The target was an HNH nuclease domain-containing protein from Undibacterium, possibly a single domain of it: MSGNDPDVCRKDQCGAWICRKYYGNRESQYGWEIDHIKPESEEGGDELSNLRPLQWENNARKQEGRLTCPVTASGKNNISSN

The starting binder was an antibody Fv, numbered sequentially along each chain: VH: EVQLVESGGGLIQPGGSLRLSCAASGLTVRKWLMSWVRQAPGKGLEWVSVIVTESLTYYADSVKGRFTISRDNSKNTLYLQMNSLRAEDTAVYYCARGELIPNSWGQGTLVTVSS VL: DIQMTQSPSSLSASVGDRVTITCQASQDINNRLNWYQQKPGKAPKLLIYDASKLRTGVPSRFSGSGSGTDFTFTISSLQPEDIATYYCQQRLLQLVTFGQGTRLEIK

The predicted pose of the binder on its target:
């Protein structure tokens, strides 16, 4: 995907596809959310060094803030493992 | 101490344009999610826009295509370019450090869109 | 969008009273909810983040609780300086949204 396309996609830390235009969209397999790396960070919560993009299911299924990464890329799609 | 100071508000006719500025001190704007939130007179708060990077910006549907968020990292200043202004854009505009947890706010600048 | 509905829209209470404000989300937002205080003519001030975490420097009479769709903000003993409008705000999805506000006055 080119960097100039509004459908620009990249992989989250779990290896799942996320696409720029689907920020905050839990209806798309490419939907993603901003995760706070240190959720206890009081004043630095929205500092960029404390943020990572995560595919929405990878974000929702963290265990005690730890990534379990149920969603990963397969070709142009994402697949969920359980 | 974190300080955010908005400026550039004023009275403008429908269809006009304004550029708001938010000068920051006590933080480096390029290191943060930075956002604009507005409040129509006597009404509640409405999120307007966030800048993640110069090429990654998001907007409320009510302003998409008309407003552009940007920043000048050398001046440590956030901007909101507002084009094709409508009466319903009348509000106090706040800049904020953050978007998900906006934890520092300026005092706001009033934009009035009226004939 | 996630709609946030606050109750009540306004209230009056006496100094020393326990004050409770509720916020309901249109869908499950886990604990992704913040509370703000806005005094007349001033910018909003973050008091509570992620449902129940009190920001440093905020008096302990303020508290928050809840998860899912139903959230409560409490002032345990109302003080004169607490005259303000209070807002909840969800941060689960990209389009953060605010409740319509609850105006608190002292009798």
């Amino acid at each position: 995907m080119s960097g100039n396309d509004p459908d620009v996609c990249r992989k989250d830390q779990c290896g799942a596809w996320i696409c720029r235009k689907y920020y905050g969209n839990r209806e798309s397999q490419y939907g993603w959310e901003i995760d706070h790396i240190k959720p206890e960070s009081e004043e630095g919560g929205d500092e960029l060094s404390n943020l990572r993009p995560l595919q929405w299911e990878n974000n929702a299924r963290k265990q005690e803030g730890r990534l379990t990464c149920p969603v990963t890329a397969s070709g142009k799609n994402n697949i969920s493992s359980n | 101490e974190v300080q955010l100071v908005e400026s550039g508000g004023g009275l403008i006719q429908p269809g006009g344009s304004l550029r708001l500025s938010c000068a920051a001190s006590g933080l480096t704007v390029r290191k943060w999610l930075m956002s604009w939130v507005r409040q129509a007179p006597g009404k509640g708060l409405e999120w307007v826009s966030v800048i993640v990077t110069e090429s990654l910006t998001y907007y409320a549907d009510s302003v998409k295509g008309r407003f552009t968020i940007s920043r000048d990292n050398s001046k440590n200043t956030l901007y909101l370019q507002m084009n094709s202004l409508r009466a319903e854009d009348t509000a106090v505009y706040y800049c904020a450090r953050g978007e998900l947890i906006p934890n520092s706010w300026g005092q706001g600048t009033l934009v009035t869109v009226s004939s | 969008d996630i709609q946030m509905t606050q109750s009540p829209s306004s209230l009056s209470a006496s100094v020393g009273d326990r004050v409770t404000i509720t916020c309901q989300a249109s869908q499950d937002i886990n604990n992704r909810l913040n509370w703000y205080q806005q005094k007349p003519g001033k910018a909003p001030k973050l008091l509570i983040y992620d449902a129940s975490k009190l920001r440093t420097g905020v008096p302990s009479r303020f508290s928050g609780s809840g998860s899912g769709t139903d959230f409560t903000f409490t002032i345990s003993s109302l003080q004169p300086e607490d005259i303000a409008t209070y807002y909840c705000q969800q941060r689960l999805l990209q389009l953060v949204t605010f409740g319509q506000g609850t105006r608190l006055e002292i009798k």

The site combined strand residues, including I34, H36 and L51, with a loop around Y23 and an acidic loop running from E40 to E47. The heavy chain initially gripped D46 and L48 through backbone hydrogen bonds, while the light chain reached Y23, R26 and the acidic loop. All structures and effects reported here were computed, not measured.

## Mutant 1

The first mutant combined heavy W32→V and E99→N. In CDR-H1, W32 had rested against target G44, D46 and E47; in CDR-H3, E99 had hydrogen-bonded to Y23 and, through its backbone, to D46. According to the prediction, this mutant bound worse than the starting design, which remained the incumbent. No reliable pose emerged. Valine may have been too small to replace the indole, although either edit could have been responsible.

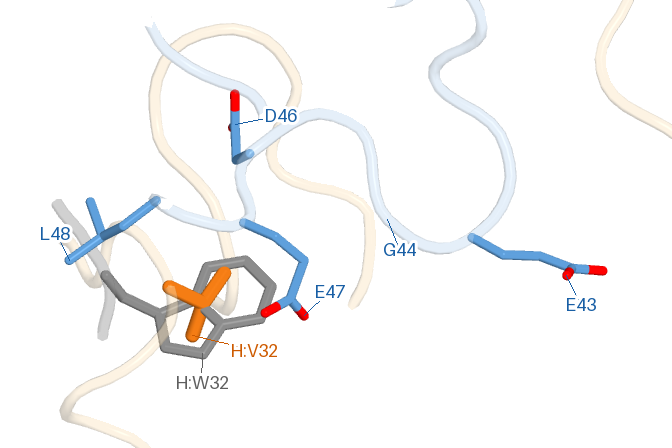
Heavy W32→V near target G44, D46 and E47, with the old side chain gray, the new one orange and target residues blue. In every panel, a dashed line is a polar contact in that particular model; the text follows the consensus of the predictions, so the two can differ.

## Mutant 2

Heavy L100→F and I101→Y altered CDR-H3, where both old residues had touched target H36 and made backbone hydrogen bonds to D46, and L100 had also contacted I34. Predicted binding improved, and this mutant became the incumbent. Those contacts survived, while F100 added packing on D46 and Y101 reached E40. The pose shifted, bringing light N30 to R26 and A60 and light R32 to N59, at the cost of some heavy-chain contacts. Together, the rings probably filled the space around H36 better.

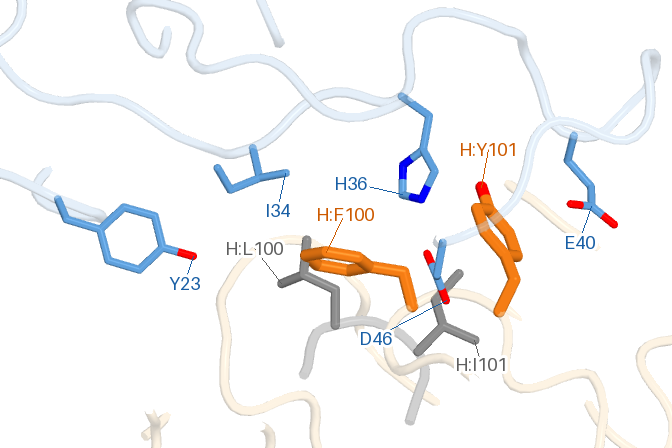
Heavy L100→F and I101→Y with target I34, H36, E40 and D46.

## Mutant 3

Heavy W32→Y replaced the indole lying on target D46 and E47, and heavy V52→F enlarged a CDR-H2 residue that had grazed L48. With these edits, the model suggested, the binder may well have bound less avidly, so the incumbent stayed. Y32 retained only E47, while F52 reached I34. The pose moved and light N30 and R32 lost hydrogen bonds, which perhaps outweighed new light-chain contacts with E42.

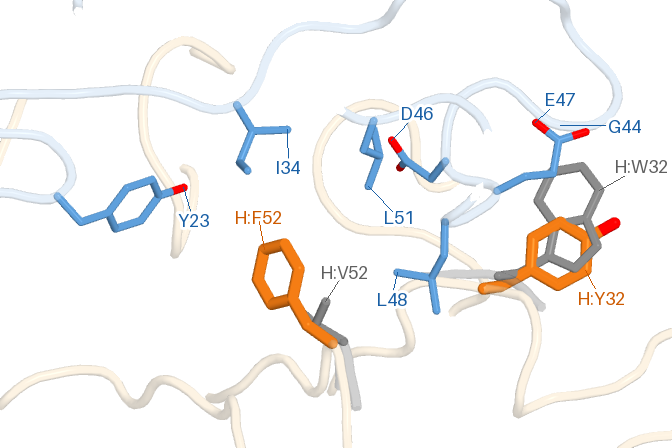
Heavy W32→Y and V52→F with target I34, D46, E47 and L48.

## Mutant 4

Heavy Y58→D and F100→Q accompanied light L93→M. F100 had packed on target I34, H36 and D46, L93 had lain against Y23 and G24, and Y58 had only brushed Y23. The prediction placed this mutant far below the incumbent, and it was dropped. No dependable pose was found. Exchanging a central hydrophobic ring for a polar amide was a plausible, though unisolated, cause.

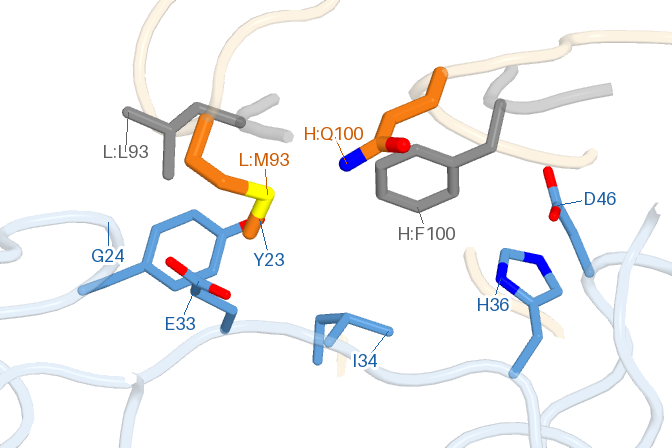
Heavy F100→Q and light L93→M with target Y23, G24, I34 and H36.

## Mutant 5

Heavy R30→I and Y58→I changed residues marginally touching target L48 and Y23, respectively. Light N30→W replaced a CDR-L1 residue that had hydrogen-bonded to R26 and contacted A60. Predicted binding held, and the incumbent was retained. W30 packed against both partners, perhaps compensating for the lost hydrogen bond. I58 left the target, and light R32 lost its bond to the N59 backbone.

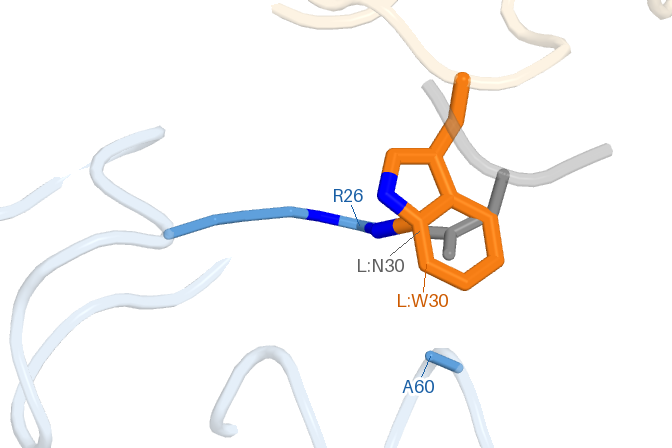
Light N30→W with target R26 and A60.

## Mutant 6

Heavy K31→T and Y58→Q altered a backbone partner of target L48 and the residue skimming Y23. With both edits, the binder was expected to bind much as before, and the incumbent stood. T31 kept the backbone hydrogen bond, which required no particular side chain, and Q58 remained peripheral.

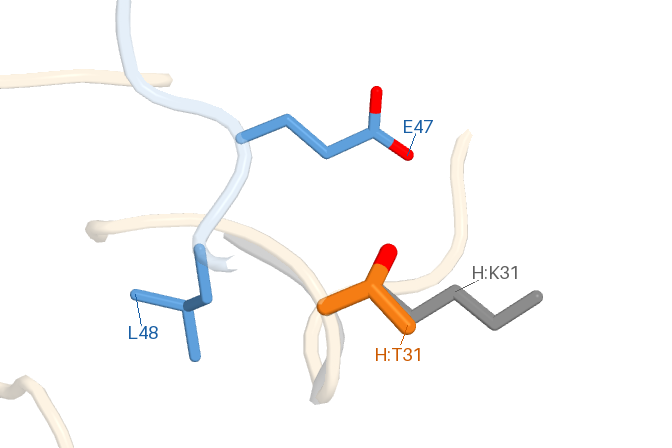
Heavy K31→T with target E47 and L48.

## Mutant 7

Heavy L33→F was paired with light R91→H. L33 had nestled against target D46, L48 and L51, bonding backbone to backbone with D46; R91 had scarcely reached H36. According to the prediction, this mutant bound far worse than the incumbent, and it was discarded. It yielded no trustworthy pose, possibly because a rigid ring fitted poorly where leucine had sat.

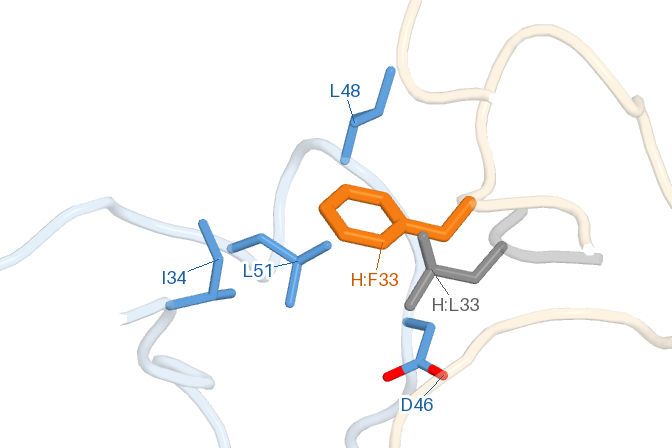
Heavy L33→F with target D46, L48 and L51.

## Mutant 8

Light Y49→H changed a framework residue lying on target E40 and S41, and light T56→H a CDR-L2 residue without lasting contact. Computed binding improved, making this mutant the incumbent. H49 kept the same partners, H56 remained unengaged, and light N30 lost its packing on A60. The contacts did not explain the gain.

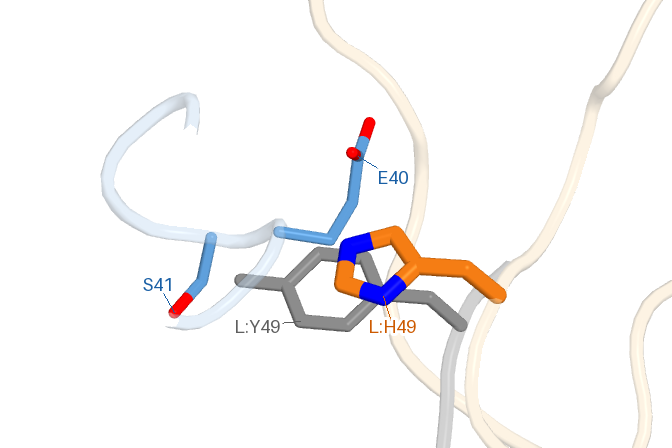
Light Y49→H with target E40 and S41.

## Mutant 9

Heavy R30→D reversed a charge at the fringe of target L48, while heavy Y101→L removed the ring lying on H36 and E40. The binder was predicted to bind about as avidly as the incumbent, which remained. L101 kept both contacts and the backbone bond to D46, suggesting that aromaticity was dispensable there. Light N30 gained packing on R26, while light R32 and H49 each gave up a contact.

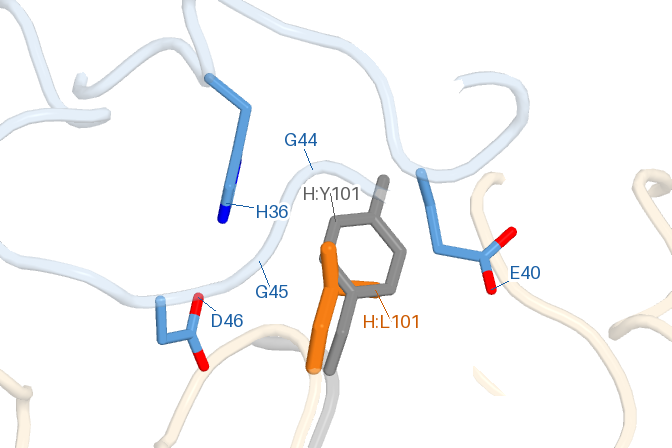
Heavy Y101→L with target H36, E40 and D46.

## Mutant 10

Heavy W32→F and light R32→L replaced the indole on target D46 and E47 and the arginine hydrogen-bonded to N59. In the prediction, this mutant bound far worse than the incumbent and was set aside. No credible pose formed. Either edit could have mattered, since phenylalanine offered less surface and leucine's side chain could not donate hydrogen bonds.

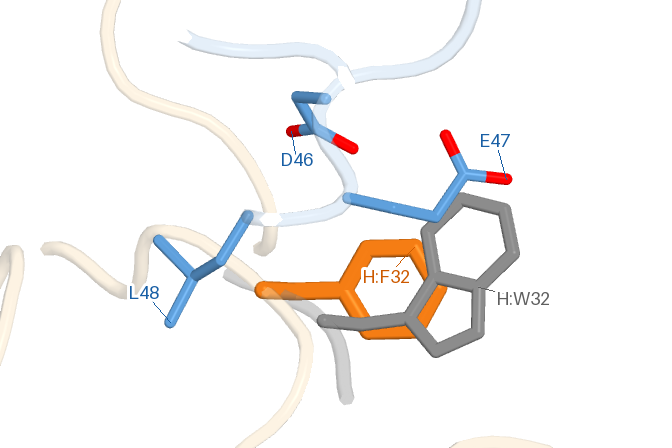
Heavy W32→F with target D46 and E47.

## Mutant 11

Heavy W32→V returned alongside light H49→Y, a reversion, and light L95→Q in CDR-L3. W32 had contacted target D46 and E47, H49 had touched E40 and S41, and L95 had lacked a stable partner. Predicted binding worsened sharply, leaving the incumbent in place. V32 kept both partners, but Y49 moved to E42, heavy Y101 lost E40 and light L93 lost Y23. New contacts, including a salt bridge from heavy R97 to E47, apparently did not compensate.

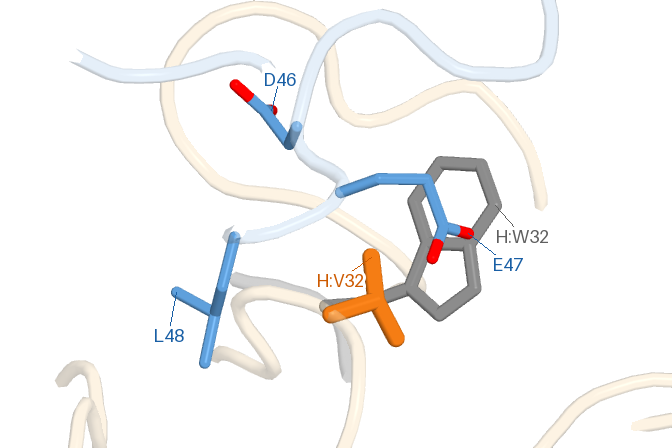
Heavy W32→V with target D46, E47 and L48.

## Mutant 12

Heavy L33→M altered the leucine against target D46, L48 and L51, and light Q27→D a residue just reaching G24. With these edits, the binder was expected to bind far less avidly, and neither was kept. M33 preserved the backbone bond but lost L48, D27 made no lasting contact, and packing by heavy F100 on D46 and light H49 on S41 disappeared. Leucine's branched shape may have mattered more than hydrophobicity alone.

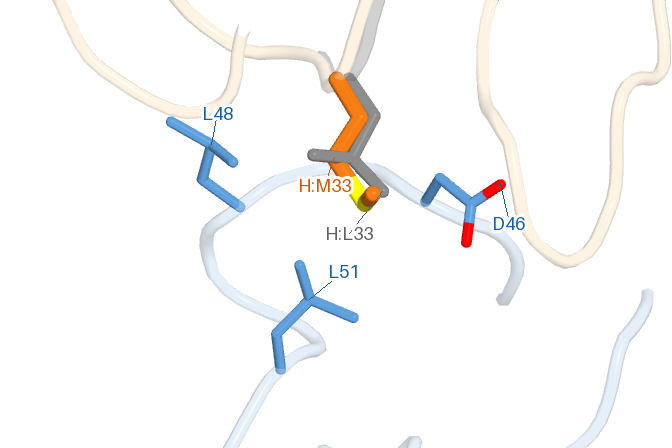
Heavy L33→M with target D46, L48 and L51.

## Mutant 13

Heavy E99→N and light Q94→F changed residues that had made backbone hydrogen bonds to target D46 and Y23, respectively. According to the prediction, this mutant bound better than the incumbent and replaced it. Both bonds persisted, F94 added packing on Y23 and I34, and light N30 regained A60. The ring probably covered a hydrophobic patch, while losing a negative charge may have suited the acidic loop. Tolerance of N99 here also cast suspicion on W32→V in the first mutant.

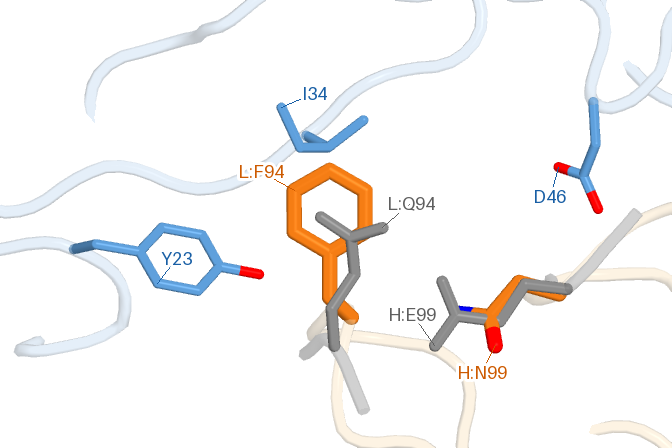
Light Q94→F and heavy E99→N with target Y23, I34 and D46.

## Mutant 14

Heavy Y58→H joined light F94→Y and L95→Q. Y58 had by now packed on target Y23, F94 had covered Y23 and I34, and L95 had made no persistent contact. Modelled binding improved, and all three edits entered the incumbent. Y94 preserved the ring's contacts, H58 withdrew from Y23, and Q95 lightly touched it. These small changes offered no clear explanation.

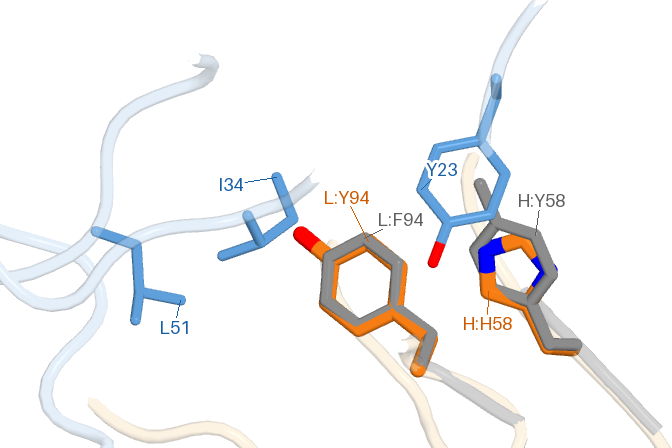
Light F94→Y and heavy Y58→H with target Y23 and I34.

## Mutant 15

Heavy K31→F came with light R32→T and L92→K. K31 had bonded to the backbone of target L48, R32 had hydrogen-bonded to N59, and L92 had rested on E33. The binder was predicted to bind less avidly, so the incumbent was kept. F31 retained its backbone bond, K92 moved to G24, and T32 lost steady contact with the target. Threonine was probably too short to reach N59, though the departure from E33 may also have counted.

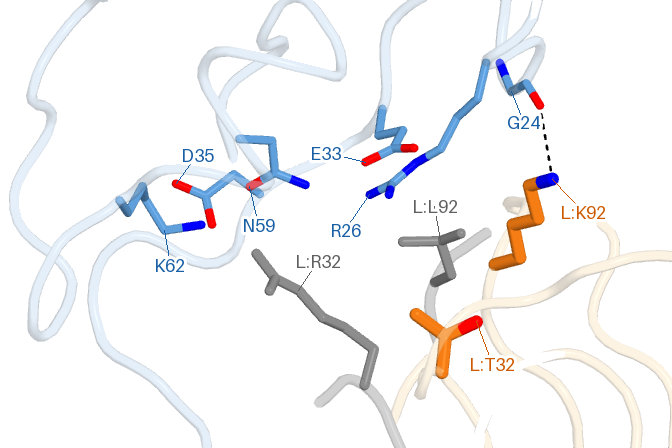
Light L92→K and R32→T with target G24, E33 and N59.

## Mutant 16

Heavy K31→I and F100→W changed the backbone partner of target L48 and the ring against I34, H36 and D46. The prediction had this mutant binding far worse than the incumbent, and it was not adopted. Both backbone bonds survived and W100 additionally reached L51, but heavy L33 lost its packing on D46. The larger indole may have crowded that neighbour.

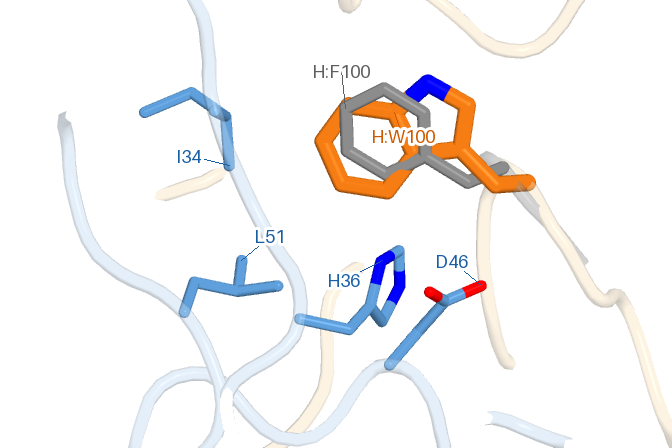
Heavy F100→W with target I34, H36, D46 and L51.

## Final design and target preferences

Mutant 14 was the best overall, with a confidently modelled interface and predicted binding far better than the start. It carried heavy Y58→H, E99→N, L100→F and I101→Y, and light Y49→H, T56→H, Q94→Y and L95→Q.

Its sequence was: VH: EVQLVESGGGLIQPGGSLRLSCAASGLTVRKWLMSWVRQAPGKGLEWVSVIVTESLTHYADSVKGRFTISRDNSKNTLYLQMNSLRAEDTAVYYCARGNFYPNSWGQGTLVTVSS VL: DIQMTQSPSSLSASVGDRVTITCQASQDINNRLNWYQQKPGKAPKLLIHDASKLRHGVPSRFSGSGSGTDFTFTISSLQPEDIATYYCQQRLLYQVTFGQGTRLEIK

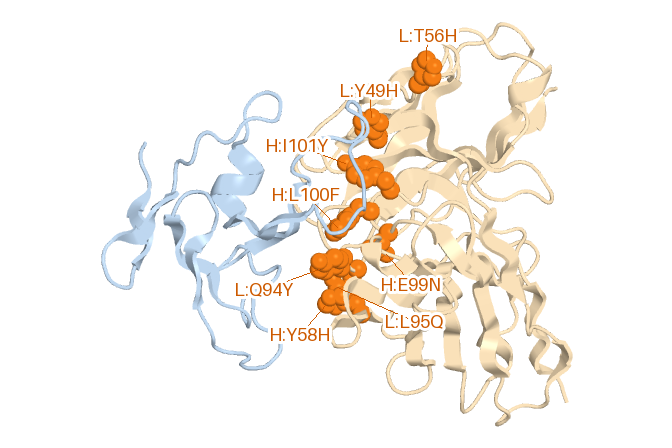
The whole final complex, with the target pale blue, the binder pale orange and side chains differing from the start as orange spheres.

The predictions favored a binder anchored on target D46 by backbone hydrogen bonds from heavy 33, 99, 100 and 101. Around that anchor they favored heavy W32 over D46 and E47, heavy L33 against L48 and L51, and heavy F100 on I34 and H36, with tyrosine or leucine at heavy 101. On the light chain, they favored an aromatic ring at 94 across Y23 and I34, R32 reaching N59, and H49 beside E40 and S41. Heavy 30, 31 and 58 appeared more permissive.

Because edits always came in combination, individual preferences remained inferences. With that caveat, the predictions argued against shrinking heavy W32, reshaping heavy L33, shortening light R32, or making heavy F100 either polar or bulkier.